# Exploring a minibinder's interface with the CII protein

The target is the CII protein, or possibly one domain of it: MCEFRQLKHQSFDDACCAFANRHNLQQLASQSEIRAQVLRNKLNPEQPHQLTAKELATLTHVTDDETLVSGLLFDLRMVAAKVPESDEAASLATRALQASQHAGEISAAALQHGGNHYLPRTERDRLKETAHRGIRNLVMMVSDLENRTSGMTPFLSMAVDAVGNGMPIPGLS

The starting design is a 70-residue minibinder: MTTKELLIERLKKENKKLAQLDRLLDLLEMGDSPEVYKKFFEVVDEYSEIAEEAAETFEEYEEEERRENS

Predicted starting complex, target first:
């Protein structure tokens, strides 16, 4: 365990490490205007370097990987979903079936691998994608139920409470 | 509490568990840890339970909506 880590942003620090392990940093550097060694230092919680907000957005955009944003928002007890580029036509009933499907996929992985200390990399990648699709789907369901008479908004979010009630923390607005 | 309100609450709890799984997958990306795997599979069980409860509540909500609209 790293005792020098600032624990007030634990999920973001973990997300930075996971992001760095998932991507080819040389390729990412070429796509982002951030030199590879600078990027490595900024994604390493053991280093004093920090991603700027614009760098976070750029890295998310070029990879289409929500890991960094999701980690940041989880420390704020929030989840978010990407705004669809067009109105999505899926019904609430269709989204409910999708939610059950996502839970089934994740449960099946637990049955297949639950006795091991190991998830193969392909399984971890698949489960991350399933989790992100599931989070988006559930955000859309709750938004539909809470705001049935409203049009879509450009940004969707939902408070994630530990236990009991919570209010969204306005760290991003 | 209405069925709609209960459904919203359960979907939020479901999403909270799914977000916890997402975080635990980040930890597993950093290396294998028996403690993290144990927690991951524990949270999968919890996620599965709330997802099932949410699905049952959705069926109740949908039935109520059909009765009100017929």
């Amino acid at each position: 365990m790293c005792e020098f880590r600032q624990l007030k942003h634990q999920s973001f620090d973990d997300a930075c490490c996971a992001f760095a392990n998932r991507h080819n940093l040389q390729q990412l550097a070429s796509q982002s205007e951030i030199r590879a060694q600078v990027l490595r230092n900024k994604l390493n919680p053991e280093q004093p370097h920090q991603l700027t907000a614009k760098e976070l957005a750029t890295l998310t955009h070029v990879t289409d990987d929500e890991t960094l944003v999701s980690g940041l928002l989880f420390d704020l007890r929030m989840v978010a979903a990407k705004v669809p580029e067009s109105d999505e036509a899926a019904s609430l009933a269709t989204r409910a079936l999708q939610a059950s499907q996502h839970a089934g996929e994740i449960s099946a992985a637990a049955l297949q691998h639950g006795g091991n200390h190991y998830l193969p990399r392909t399984e971890r990648d698949r489960l991350k994608e399933t989790a992100h699709r599931g989070i988006r789907n559930l955000v859309m369901m709750v938004s539909d139920l809470e705001n049935r008479t409203s049009g879509m908004t450009p940004f969707l979010s939902m408070a994630v409470d530990a236990v009991g009630n919570g209010m969204p923390i306005p760290g991003l607005s | 509490m209405t069925t709609k309100e209960l459904l919203i609450e359960r979907l939020k709890k479901e999403n909270k568990k799914l977000a916890q799984l997402d975080r635990l997958l980040d930890l597993l990306e950093m290396g294998d840890s028996p403690e993290v795997y144990k927690k991951f599979f524990e949270v999968v069980d919890e996620y599965s339970e709330i997802a099932e409860e949410a699905a049952e509540t959705f069926e109740e909500y949908e039935e109520e909506e059909r009765r009100e609209n017929s």

Two binder helices lie across a mostly helical site running from target Leu92 to Thr149. Helix 1 follows target residues such as Ile135, Leu138 and Leu145, and also reaches Phe74 and the target's N-terminal region. Helix 2 runs along target Ala103, Ile106 and Ala110 to the loop at His117 to Leu119.

All structures and binding effects here come from computer prediction, and none has been measured in a lab. Residues numbered above 70 always belong to the target, and lower numbers belong to the binder unless marked otherwise.

## Candidate 1: E29D/F40Y

With E29D/F40Y, the binder is predicted to bind more tightly than the start. On helix 1, Glu29 formed salt bridges with Arg121 and Arg124 but sat near Asp125, a like charge. The shorter Asp29 pairs with target Arg22 and Arg124, and Leu28 now meets Arg124 too. On helix 2, Tyr40 rests against Leu119 as Phe40 did. A better-placed acid may help, though the two effects can't be separated. Both mutations carry forward in the best design so far.

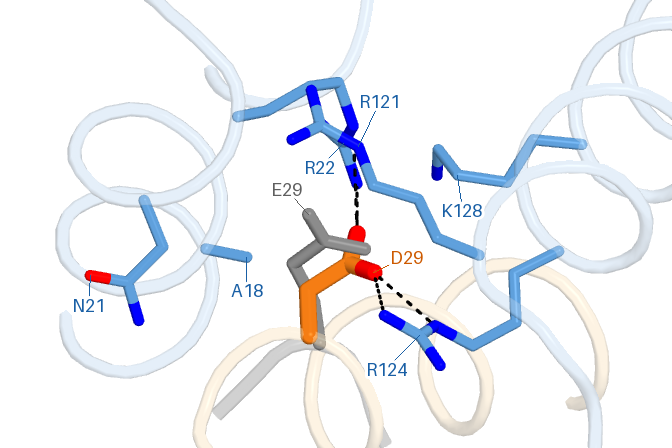
E29D near target Arg22, Arg121 and Arg124, with the old side chain in gray, the new one in orange and target residues in blue. Each close-up shows one of several predicted models, with close polar atoms joined by dashes; some don't hold up in repeat predictions, and the text doesn't count them.

## Candidate 2: K4G/A55L

K4G/A55L ranks about level with the best design so far. Lys4, at the start of helix 1, leaned on Leu145 and hydrogen-bonded to the backbone of Leu145 and Arg148. Glycine makes no lasting contact, which suggests those bonds add little. On helix 2, Leu55 only grazes Ser100, as alanine did. Neither mutation is kept.

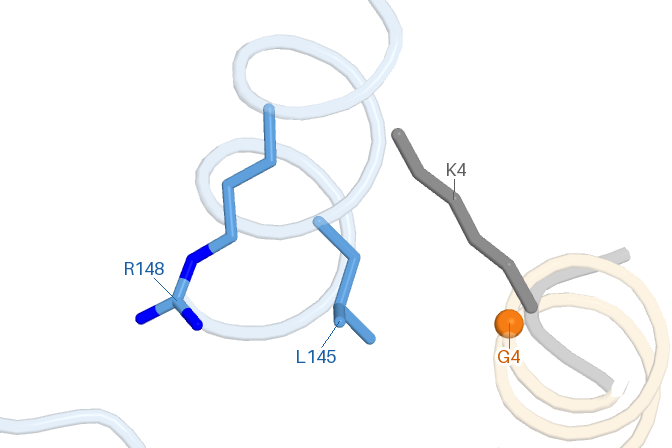
K4G beside target Leu145 and Arg148.

## Candidate 3: L27Y/F58L

Predicted binding is essentially unchanged by L27Y/F58L. Leu27 touched target Asp14, and tyrosine adds a hydrogen bond to it while reaching Ile169. On helix 2, Leu58 keeps phenylalanine's contacts with Leu92 and Ala96 but loses Ala93. Either these changes offset each other or both are minor, and the pair is set aside.

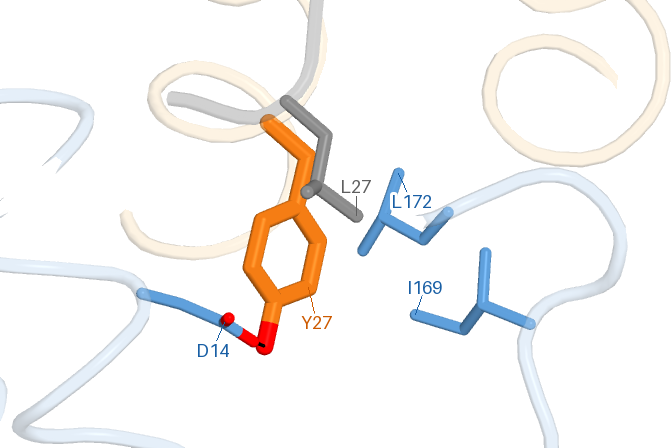
L27Y with target Asp14, Ile169 and Leu172.

## Candidate 4: N15I/R23K

The N15I/R23K candidate is predicted to bind more weakly and is dropped. Asn15, midway along helix 1, sat against Ile135 and Leu138. Isoleucine trades Ile135 for Val79 and Val139. Lys23 keeps arginine's contacts with target Ser11 and Phe74 and adds a salt bridge to target Asp14. Both changes look reasonable chemically, but a branched side chain may fit position 15 poorly despite its hydrophobic surroundings.

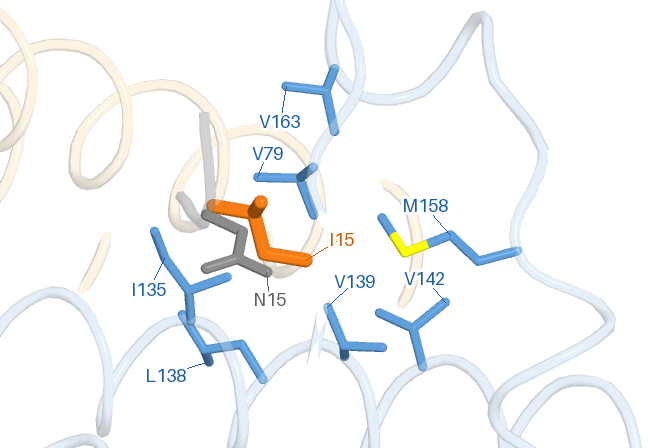
N15I among target Val79, Ile135, Leu138 and Val139.

## Candidate 5: Y37L/Y40F

Y37L/Y40F leaves the ranking about where it was. Leu37 still lies along the His117 to Leu119 loop, though without tyrosine's hydrogen bond to the Leu119 backbone. The restored Phe40 touches Leu127 instead of Leu119, and Phe41 also loses Leu119. Neither tyrosine hydroxyl seems essential, which hints that Asp29 mattered more in candidate 1. Both tyrosines stay.

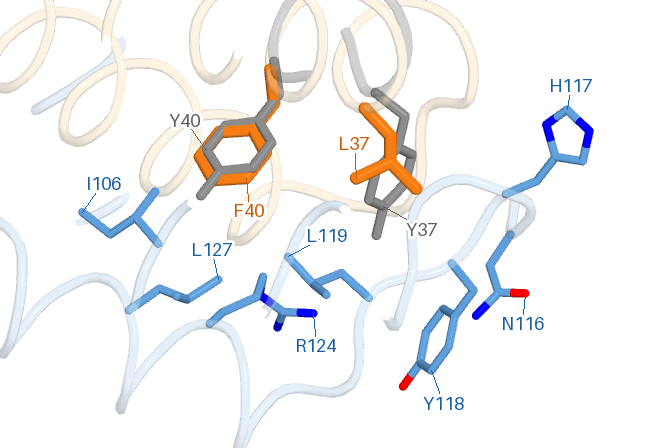
Y37L and Y40F near target His117, Tyr118, Leu119 and Leu127.

## Candidate 6: L11V/Y37V/F58Y

Combining L11V/Y37V/F58Y makes no real difference to predicted binding. Val11 keeps leucine's contacts with Met141 and Val142 and adds Leu138. Val37 still touches His117 and Tyr118 but no longer reaches Leu119, while Tyr58 covers the same patch as phenylalanine. Elsewhere, Asp32 gains a salt bridge to Arg124 and Val44 loses Ala110. These positions appear to accept some variation in size, but nothing carries forward.

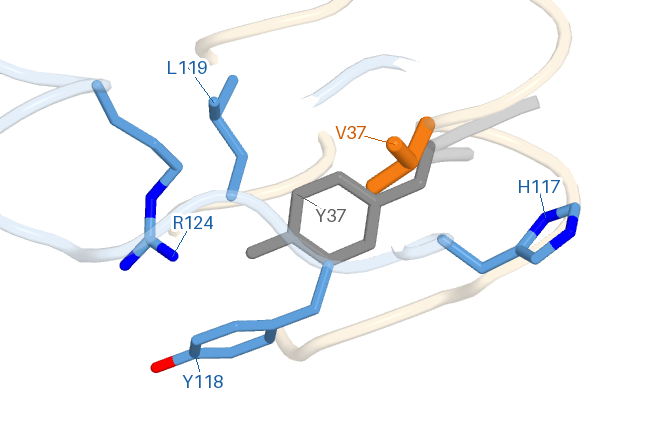
Y37V beside target His117, Tyr118 and Leu119.

## Candidate 7: L21Y/Y47W

L21Y/Y47W ranks worse than the best design so far and is discarded. Leu21 only brushed Ile106, whereas tyrosine presses against Ile106 and Ala131. On helix 2, Trp47 keeps the contacts with Ala103 and Ile106 but loses tyrosine's hydrogen bond to the Ala103 backbone. That lost bond could be the cost, as could crowding two enlarged side chains around Ile106.

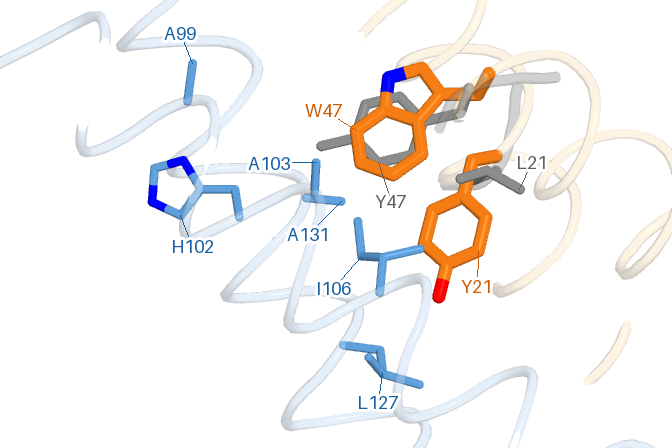
Y47W and L21Y around target Ala103, Ile106 and Ala131.

## Candidate 8: D22L/F41M/F58R

The predicted affinity holds roughly steady with D22L/F41M/F58R. Asp22 made a salt bridge with Lys128 and a hydrogen bond with His132. Leucine replaces these with nonpolar contact against both, plus Ala131 and Ile135. Phe41 spanned Ala110, His113, Gly114, His117 and Leu119, of which methionine retains only Ala110. Arg58 still lies against Leu92 and Ala96, presumably through its hydrocarbon stem. Gains at 22 might mask losses at 41, and the set is not adopted.

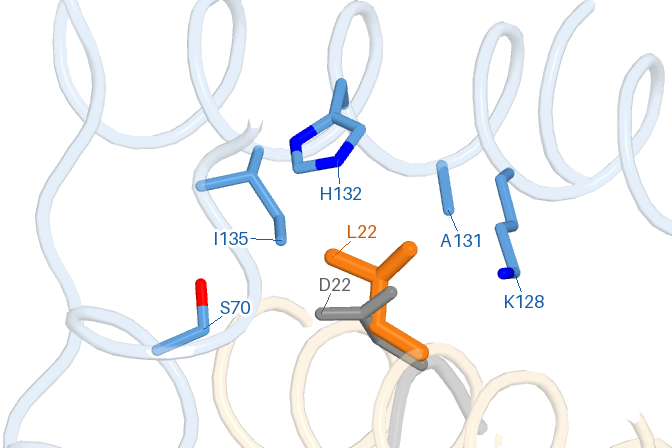
D22L facing target Lys128, Ala131, His132 and Ile135.

## Candidate 9: E14S/R23K/Y47D

E14S/R23K/Y47D ranks far worse and is rejected. The binder can't be placed reliably, so its new contacts are unknown. Glu14 had touched Leu138, Arg23 had met target Ser11 and Phe74, and Tyr47 had covered Ala103 and Ile106. Replacing that ring with a small, charged aspartate against a nonpolar surface is a plausible cause, though the other mutations may contribute.

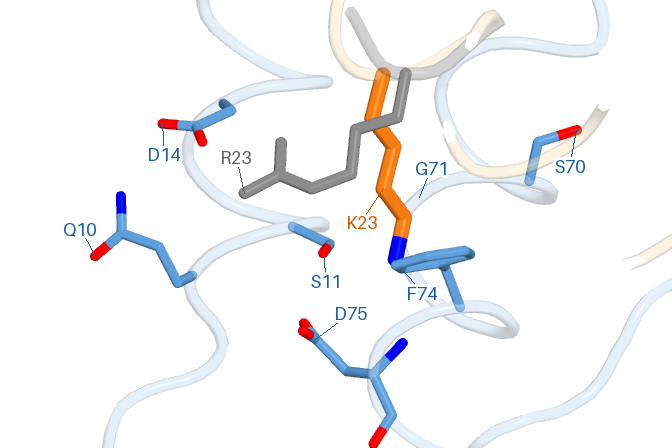
R23K laid onto the earlier design's pose, near target Ser11, Asp14 and Phe74.

## Candidate 10: D22T/D45E

Little changes in the ranking with D22T/D45E. Thr22 touches His132 but gives up aspartate's hydrogen bond to it and the salt bridge to Lys128. Position 45, on helix 2, has no persistent target contact with either acid. Together with candidate 8, this suggests the charge at 22 is dispensable. The best design so far stands.

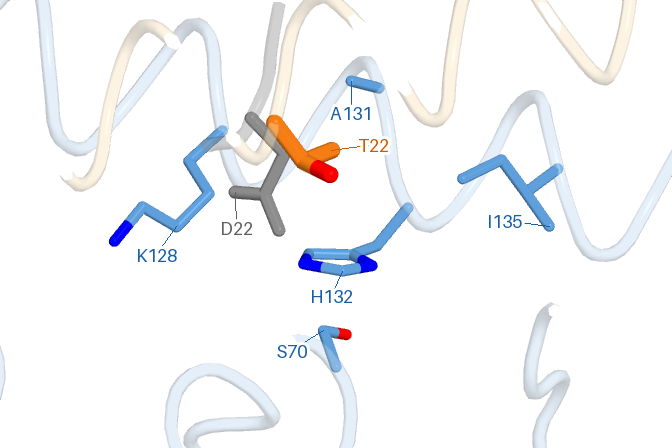
D22T next to target Lys128 and His132.

## Candidate 11: E14W/N15Q/F41L

Weaker binding is predicted for E14W/N15Q/F41L, so it goes no further. Trp14 adds Ala99 to glutamate's contact with Leu138. Gln15 hydrogen-bonds to the Leu138 backbone and touches Val139, but leaves Ile135. Leu41 keeps only Ala110 and Gly114 from phenylalanine's broad footprint. The cause is not isolated, although even a polar replacement for Asn15 moves away from Ile135, as isoleucine did.

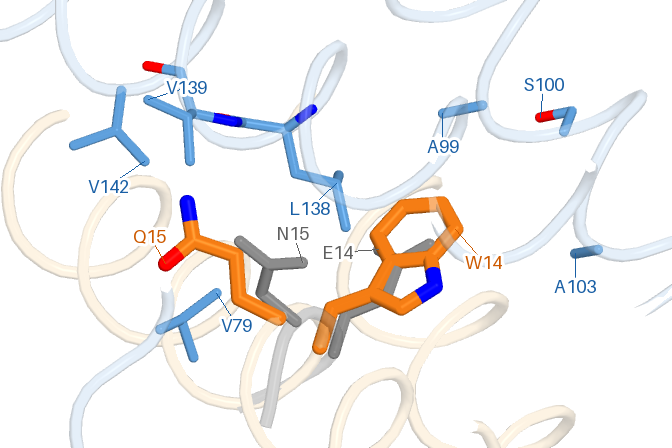
N15Q and E14W near target Ala99, Leu138 and Val139.

## Candidate 12: I8K/D29R/Y47N

I8K/D29R/Y47N is predicted to bind far more weakly and is dropped. With no trustworthy binding geometry, only the old contacts offer clues. Lysine puts a charge where Ile8 met Leu145. Arginine reverses the charge that paired with target Arg22 and Arg124, and asparagine removes the ring covering Ala103 and Ile106. Any of these could be costly.

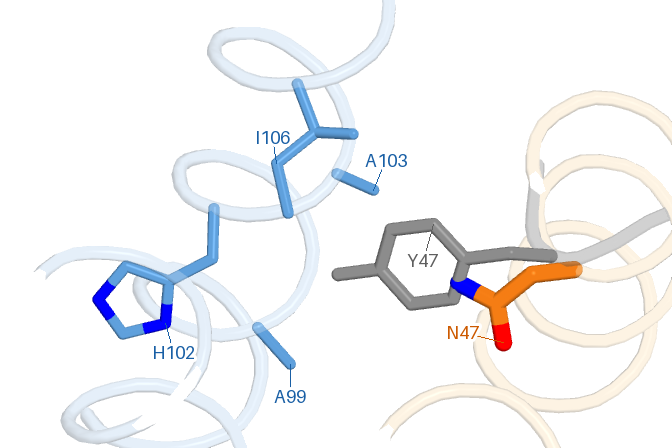
Y47N laid onto the earlier design's pose, beside target Ala103 and Ile106.

## Candidate 13: N15M/F41H

The pair N15M/F41H ranks worse and is not kept. Met15 reaches Leu138, Val139 and Val142 but misses Ile135. The smaller, more polar His41 retains only Ala110, and neighboring Tyr37 loses Leu119, hydrogen-bonding to the His113 backbone instead. Since a similarly reduced footprint at 41 was tolerated in candidate 8, suspicion leans toward position 15.

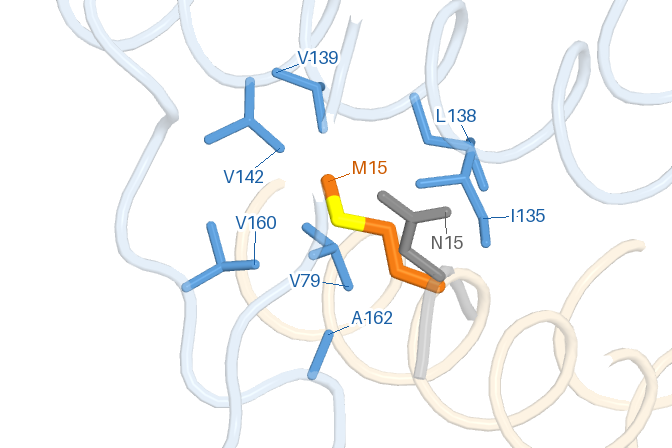
N15M among target Ile135, Leu138, Val139 and Val142.

## Candidate 14: N15V/S48L

N15V/S48L lowers the predicted affinity and is also left behind. Val15 touches Val79 and Leu138, again without Ile135. On helix 2, Leu48 swaps serine's hydrogen bond to Ser107 for nonpolar contact with Ala103 and Ser107, while Val44 loses Ala110. The extra bulk may disturb helix 2, or the loss of Asn15 may be enough.

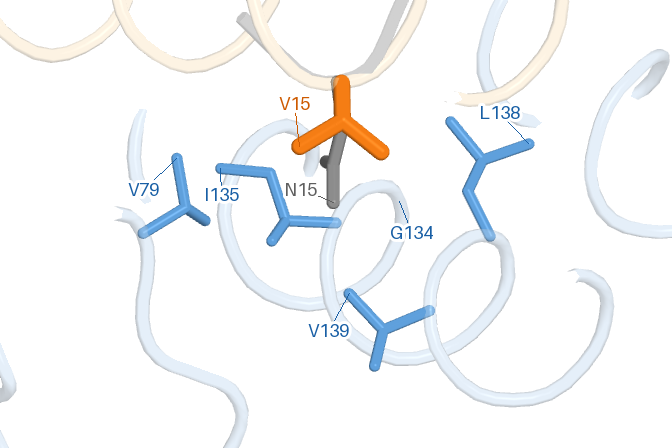
N15V near target Val79, Ile135 and Leu138.

## Candidate 15: K4Q/R23E/A55R

K4Q/R23E/A55R is predicted to bind more tightly and becomes the best design so far. Gln4 keeps the hydrogen bond to the Leu145 backbone and bonds to Thr149 in place of Arg148, which now bonds to Tyr61. Arg55 reaches further than alanine, touching Ala99 and hydrogen-bonding to Ser100. Glu23 gives up arginine's contacts with target Ser11 and Phe74 and finds no stable partner. The new bonds are a tempting explanation, but this candidate cannot apportion the gain. All three mutations carry forward.

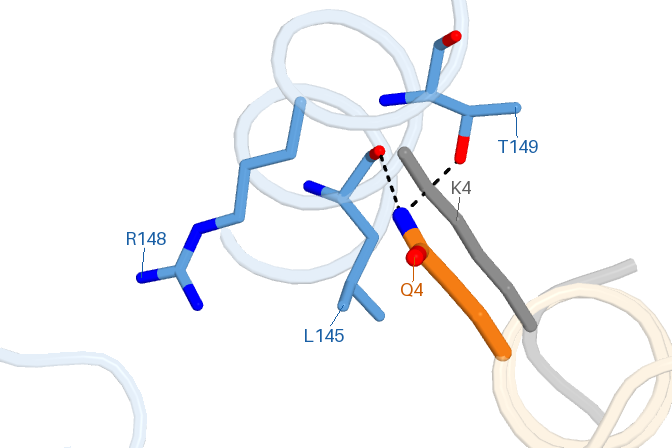
K4Q beside target Leu145, Arg148 and Thr149.

## Candidate 16: L7K/N15L

With L7K/N15L, the design ranks far worse, and both mutations are discarded. No dependable complex emerges. Leu7 had made hydrophobic contact with Leu145, where a charged lysine is probably a poor match. Leucine also replaces the Asn15 that sat against Ile135 and Leu138, so the blame may be shared.

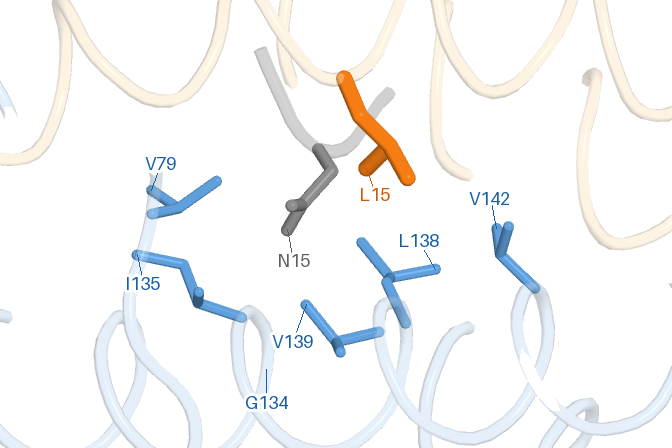
N15L laid onto the earlier design's pose, near target Ile135, Leu138 and Val139.

## Candidate 17: Q4K/R55A

Reverting two positions with Q4K/R55A ranks about the same as the best design so far. Lys4 holds on to Leu145 but lacks the bond to Thr149, and Ala55 once more only skims Ser100. This candidate differs from candidate 1 by R23E alone, which points to Glu23 as the likely source of candidate 15's gain. The contacts don't explain why. The reversions are not adopted.

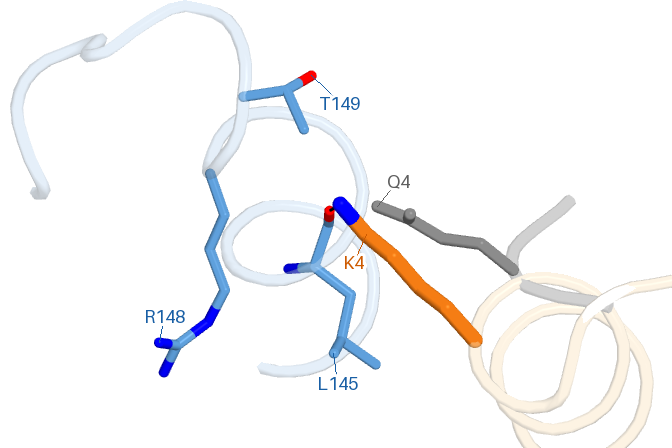
Q4K with target Leu145, Arg148 and Thr149.

## The resulting design

The overall best is candidate 15, which carries K4Q/R23E/E29D/F40Y/A55R. It ranks far better than the start, and its interface is predicted with confidence.

Its sequence is: MTTQELLIERLKKENKKLAQLDELLDLLDMGDSPEVYKKYFEVVDEYSEIAEEARETFEEYEEEERRENS

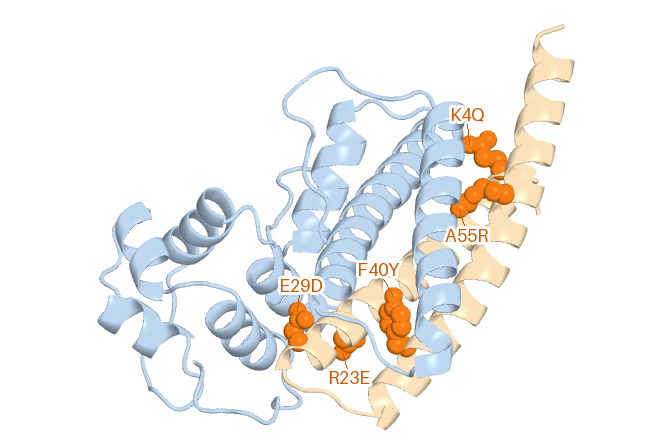
The whole final complex, with the target in pale blue, the binder in pale orange and side chains that differ from the start as orange spheres.

## What this target wants from a binder

On helix 1, the predictions favor nonpolar side chains at 7, 8 and 11 against target Met141, Val142 and Leu145, with the unvaried Leu18 and Leu25 extending that face. They favor asparagine at 15, against Ile135 and Leu138. On helix 2, they favor tyrosine at 47, covering Ala103 and Ile106 and bonding to the target backbone. Every candidate that replaced Asn15 or Tyr47 ranked worse, although each carried other mutations too.

Acids are favored at 29, facing Arg124, and at 23, despite the lack of a steady partner there. Phe41 and Ser48 are sensible to retain, on weaker evidence. Positions 4, 22, 37, 55 and 58 appear permissive, and extra hydrogen bonds at the edges of the site bring little predicted benefit.

The changes to avoid are those found in the candidates predicted to bind most weakly, especially small polar residues at 47, lysine at 7 or 8, and a positive charge at 29. Nor do the predictions favor making position 15 hydrophobic simply because its neighbors on the target are.